Side-chain choices in a minibinder against a Pseudomonas repeat protein

A phenylalanine sits on one of the target's strands, offering an aromatic ring in a site that also includes an asparagine, leucines and lysine-bearing loops. The target is a repeat protein from Pseudomonas, possibly just one domain of it, and the binder is a 93-residue minibinder that meets it with two helices. Every structure here is generated by a model, and every effect on binding is predicted from those structures rather than measured.

Target sequence: MADIEDLVSGEIKKGTNIQLNCGGPVMAVHSVEKNAGEPNGWVNCQWFAGKKLDSGRFPIESLDVVVLQPKGEA

Starting binder sequence: SDAEEIKEYVDFIIMQGEYIIEVIEENPGNEALAEAIADYFREMVKGFRDVAEELGETEMAATLEEILNSDLSALDFVKAIADFLQKVKAANS

A model of the two together, with the target as the first chain:
Amino acid sequence: MADIEDLVSGEIKKGTNIQLNCGGPVMAVHSVEKNAGEPNGWVNCQWFAGKKLDSGRFPIESLDVVVLQPKGEA
Amino acid sequence: SDAEEIKEYVDFIIMQGEYIIEVIEENPGNEALAEAIADYFREMVKGFRDVAEELGETEMAATLEEILNSDLSALDFVKAIADFLQKVKAANS
């Protein structure tokens, strides 16, 4: 589970692949929201849902960092 | 509009491509990681190729298909896609 410290440290930044804790598609961080230059705990995300590019705004605690793995089997 | 939709897709794929290039270059020698990330990106590019074709951008779709069928390393594949789409973005500015 990600938290606001991951935003502050830059471990989660524009481009980072993430996914909702409850499941869903792999997404990418579009932007980290900030108040007065400090992360406010919200992340704007984008993802490709089939042929459609979708976007959503999520609290950081809803997100897990995705570690992509080789497809060794189908 | 179709033009705005294409721009949003192009911006997204460039953003992902640039991040992926950074990850691969920061982990030299990790071929398994490079292939996994490139495979993820490849599926995204295939999806956009289909969208481009559906929206009438047949030349763009054809170029994406050509790169998708190329015999490139993981890193070179991602760079080729990002470079092409950056040129598309510049031509449409």

Each trial makes one substitution in the reference, meaning the best design so far. Both chains happen to have a Phe48, so keep the two apart.

What happens when we change binder phenylalanine 48 to lysine, on helix 2, where the ring only grazes the target's Phe48? The variant scores far below the reference, and the model finds no reliable way to dock it. So light a contact hardly explains the loss, but the ring may support the binder's own hydrophobic packing, where a charge would be unwelcome.

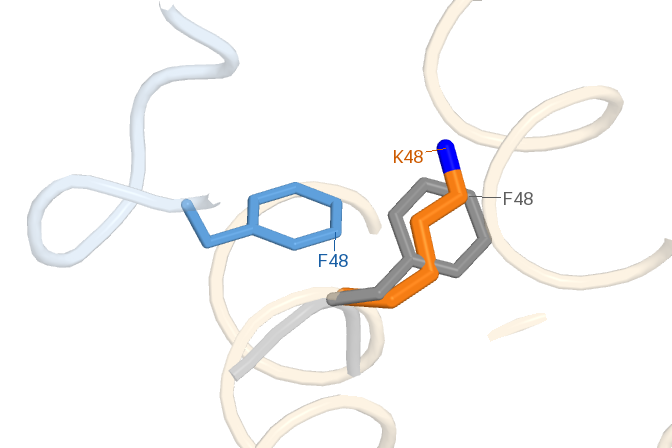
Binder phenylalanine 48 to lysine beside target Phe48, with the old side chain in gray, the new one in orange and the target in blue. Here and below, any dashes link polar atoms that lie close in one sampled model; the description keeps to bonds found in a majority of the models.

On helix 1, binder Tyr9 lies against target Phe48, Lys51, Lys52 and Leu53, and hydrogen-bonds to the backbone of Lys51 and Leu53. How does tyrosine 9 to methionine fare? It is predicted to be helpful and becomes the reference. Met9 touches target Phe48 and Lys52 without those hydrogen bonds, and binder Ile13 now reaches target Phe48 too. A slimmer, flexible side chain may let the helix settle better against that ring.

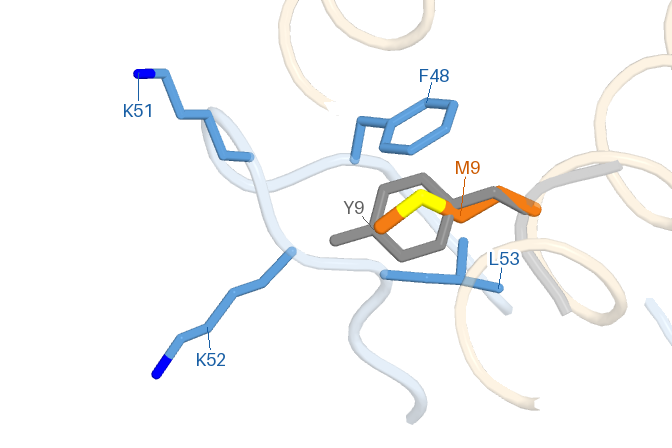
Binder tyrosine 9 to methionine, with target Phe48, Lys51, Lys52 and Leu53.

Further along helix 1, Gln16 hydrogen-bonds to target Asn17 and the backbone of Gly15 while touching Ala28. What would you expect from glutamine 16 to histidine? The substitution is predicted to be very harmful, and it leaves the binder's placement uncertain. Histidine can form hydrogen bonds, but its rigid ring probably cannot put them where the glutamine amide does.

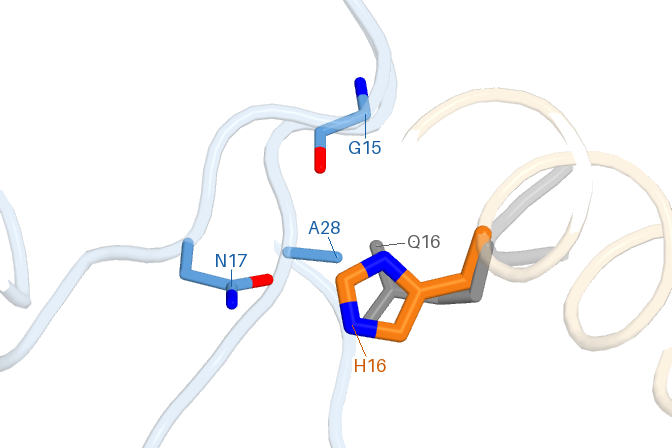
Binder glutamine 16 to histidine, with target Gly15, Asn17 and Ala28.

Binder Val51, on helix 2, rests against target Lys51. What does valine 51 to leucine do? It scores below the reference, so valine stays. Leucine touches the same lysine, and the contacts do not explain the difference.

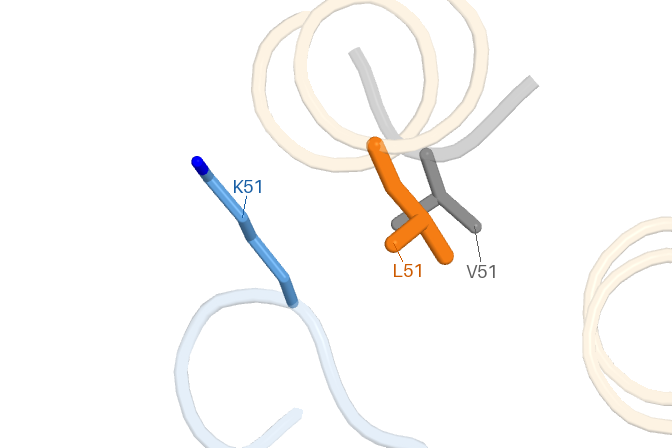
Binder valine 51 to leucine, beside target Lys51.

And lysine 46 to serine, at a helix 2 position with no consistent target contact? This is predicted to be harmless, though with no gain it is not carried forward. Serine makes no lasting contact either, presumably because the position lies outside the interface.

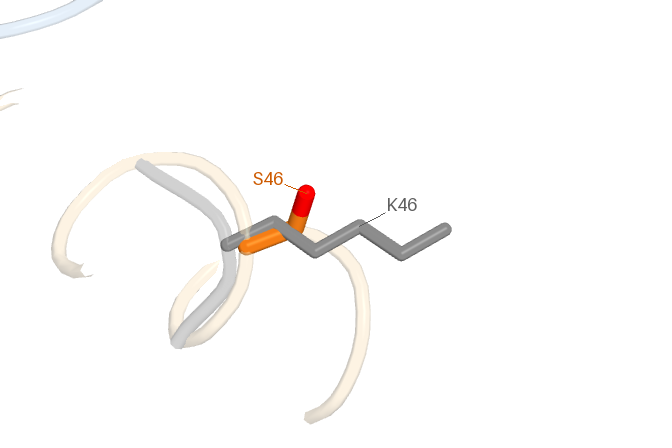
Binder lysine 46 to serine, with no target residue near enough to draw.

Return to binder Gln16, with its bonds to target Gly15 and Asn17. What follows from glutamine 16 to glycine? The design scores far below the reference, and no trustworthy complex emerges. Glycine removes the side chain that makes those bonds and may also loosen the helix.

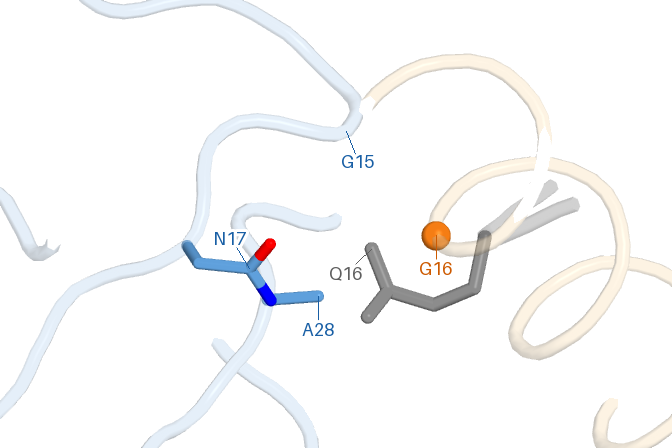
Binder glutamine 16 to glycine, with target Gly15, Asn17 and Ala28.

One turn along helix 1, Tyr19 lies across target Lys13, Gly15 and Thr16. Where does tyrosine 19 to asparagine land? It scores far below the reference, without a dependable binding arrangement. A glycine leaves the target's backbone open to a broad, flat partner, and a short amide probably covers too little of it.

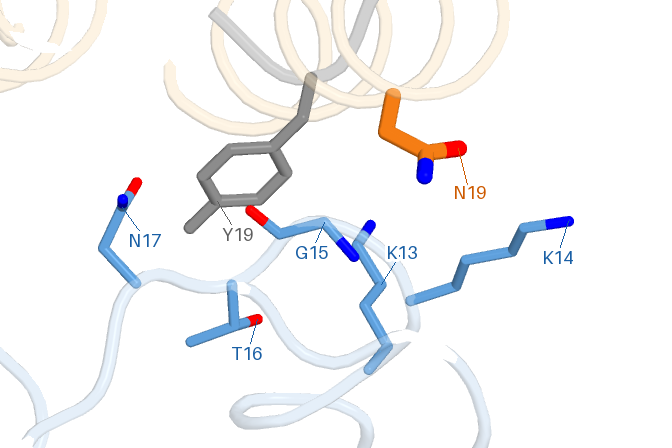
Binder tyrosine 19 to asparagine, with target Lys13 through Asn17.

What about tyrosine 19 to isoleucine, putting a branched hydrocarbon where the binder's ring meets that same stretch? This too is predicted to be very harmful, and the model cannot place the binder with any certainty. Since both a polar and a nonpolar replacement lose, the ring's shape and reach seem to matter more than hydrophobicity alone.

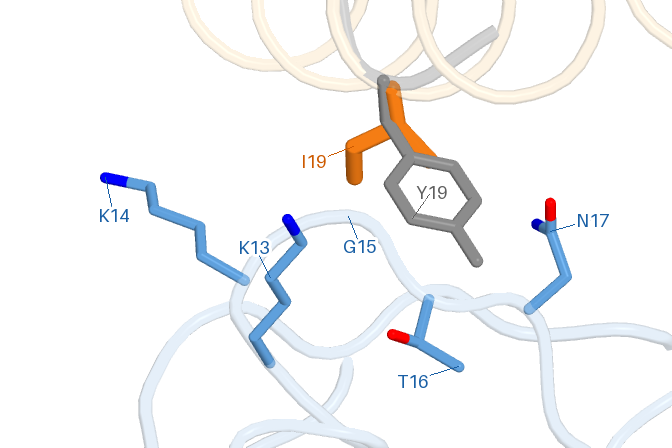
Binder tyrosine 19 to isoleucine, laid onto the earlier design's pose, with target Lys13 through Asn17.

Suppose we change glutamine 16 to serine, so that a hydroxyl replaces the binder amide bonded to target Gly15 and Asn17. How does that compare? It scores far below the reference, and the docking is again unresolved. Serine is polar, but likely too short to reach those partners.

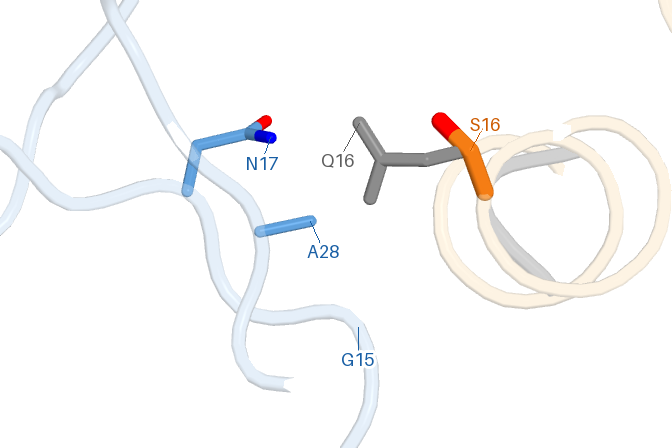
Binder glutamine 16 to serine, with target Gly15, Asn17 and Ala28.

From helix 2, binder Tyr40 also hydrogen-bonds to target Asn17, and it presses against that residue, Val26 and Leu68. What comes of tyrosine 40 to glutamate? The prediction is strongly harmful, with no convincing bound structure. Glutamate could accept a hydrogen bond, but it probably fits poorly beside the nonpolar side chains that the ring covers.

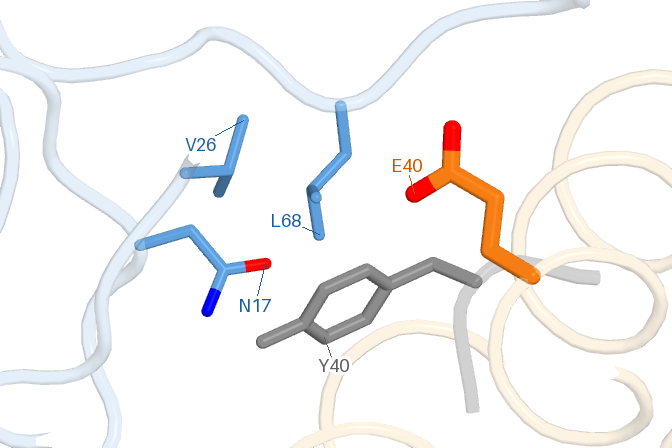
Binder tyrosine 40 to glutamate, with target Asn17, Val26 and Leu68.

Binder Ile13, on helix 1, has touched target Phe48 since Met9 arrived. What is your guess for isoleucine 13 to phenylalanine? It scores far above the reference and takes its place. Phe13 meets the same target ring, which the binder's own Phe48 now contacts as well, and binder Phe12 gains target Trp47. Meanwhile Met9 lets go of target Lys52, and binder Phe12 and Gln16 lose target Ala28. A snugger aromatic cluster plausibly outweighs those losses.

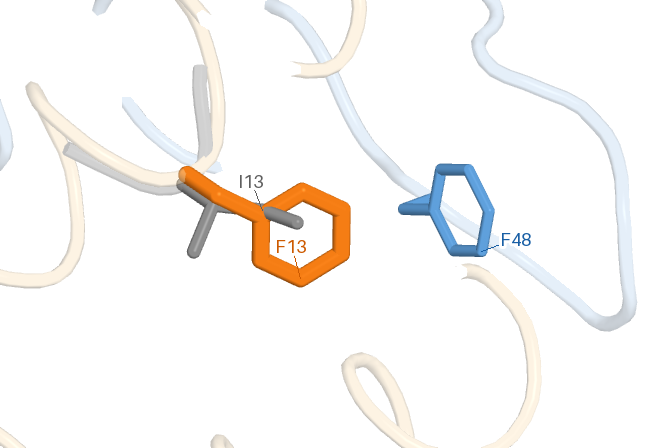
Binder isoleucine 13 to phenylalanine, beside target Phe48.

In this reference, binder Gln16 still bonds to target Asn17 and the Gly15 backbone. What does glutamine 16 to glutamate bring? It is predicted to be harmful, so glutamine remains. Glu16 holds the bond to Asn17 but loses the one to Gly15. The likely reason is that glutamate has glutamine's reach but, when charged, cannot donate a hydrogen bond to a backbone carbonyl.

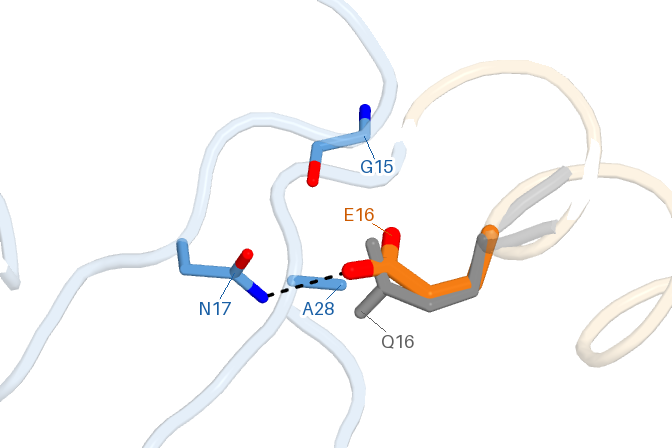
Binder glutamine 16 to glutamate, with target Gly15, Asn17 and Ala28.

On helix 2, binder Ile37 leans on target Leu68. How does isoleucine 37 to tyrosine turn out? The substitution is predicted to be helpful and is carried forward. Tyr37 keeps the contact and adds a hydrogen bond to the backbone of Leu68, which may anchor this target loop more firmly.

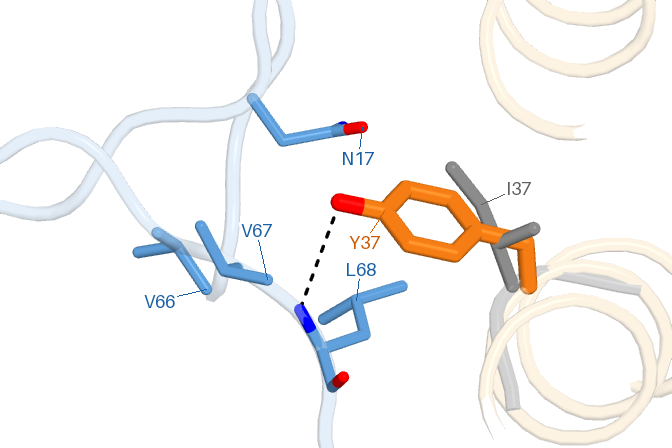
Binder isoleucine 37 to tyrosine, with target Asn17, Val66, Val67 and Leu68.

With that binder tyrosine both touching and bonding to target Leu68, what happens on changing tyrosine 37 to valine? The variant scores below the reference, and tyrosine stays. Valine still touches Leu68 but makes no backbone bond, supporting the idea that tyrosine's length and hydroxyl are useful here.

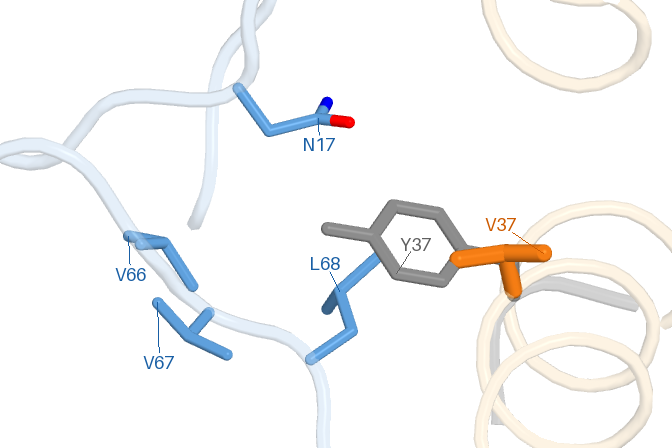
Binder tyrosine 37 to valine, with target Asn17, Val66, Val67 and Leu68.

Binder Glu8, on helix 1, just brushes target Leu53. What would glutamate 8 to leucine do? It scores about level with the reference and is not kept. Leucine's contact is equally faint, so the position probably sits too far out to exploit a hydrophobic side chain.

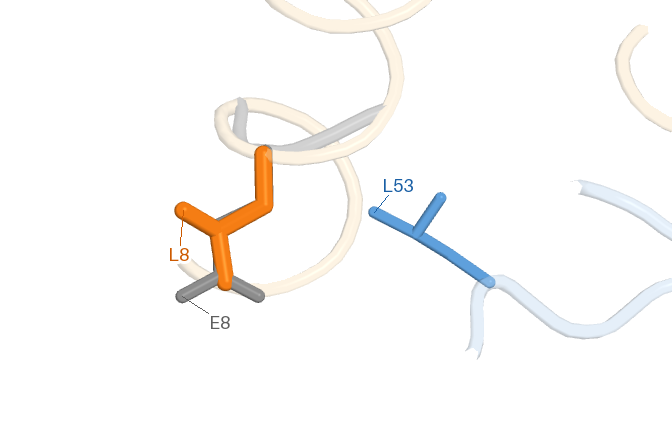
Binder glutamate 8 to leucine, beside target Leu53.

What of aspartate 50 to threonine, on helix 2, where the binder makes glancing contact with target Lys51? It is predicted to be harmless but no better, and the reference stands. Threonine does settle against the lysine, though that contact apparently adds little overall.

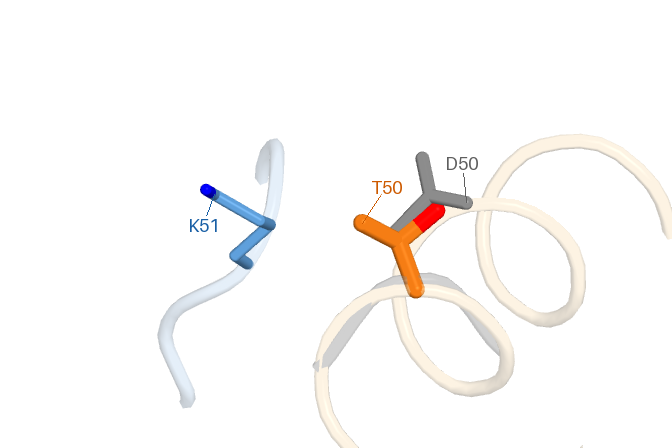
Binder aspartate 50 to threonine, beside target Lys51.

The best design therefore combines tyrosine 9 to methionine, isoleucine 13 to phenylalanine and isoleucine 37 to tyrosine. It scores far above the start, and its interface is predicted with confidence.

Final binder sequence: SDAEEIKEMVDFFIMQGEYIIEVIEENPGNEALAEAYADYFREMVKGFRDVAEELGETEMAATLEEILNSDLSALDFVKAIADFLQKVKAANS

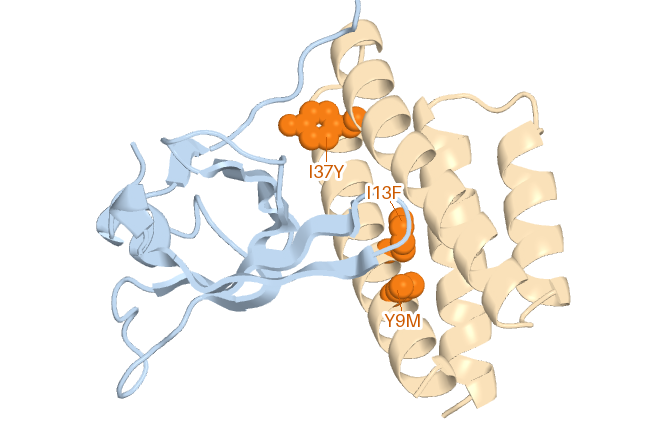
The final complex, with the target in pale blue, the binder in pale orange and side chains that differ from the start as orange spheres.

So what does this target want from a binder? Around target Phe48, the predictions favor a hydrophobic, largely aromatic enclosure, with binder Phe13 and a flexible Met9 joined by Phe12, Met44 and the binder's Phe48. They favor glutamine at binder position 16, whose amide reaches both target Gly15 and Asn17. They also favor binder tyrosines: Tyr19 spread over target Lys13, Gly15 and Thr16, Tyr40 bonded to target Asn17, and Tyr37 bonded to the backbone of target Leu68. Binder Glu22 and Glu54 form modelled salt bridges with target Lys13 and Lys51 respectively, though no trial tests them.

The predictions argue against charged replacements for the binder's rings at 40 and 48, smaller nonaromatic residues at 19 and 37, a change of length or hydrogen-bonding pattern at 16, and leucine in place of valine at 51. Binder positions 8, 46 and 50 tolerate the substitutions tried, with no predicted gain.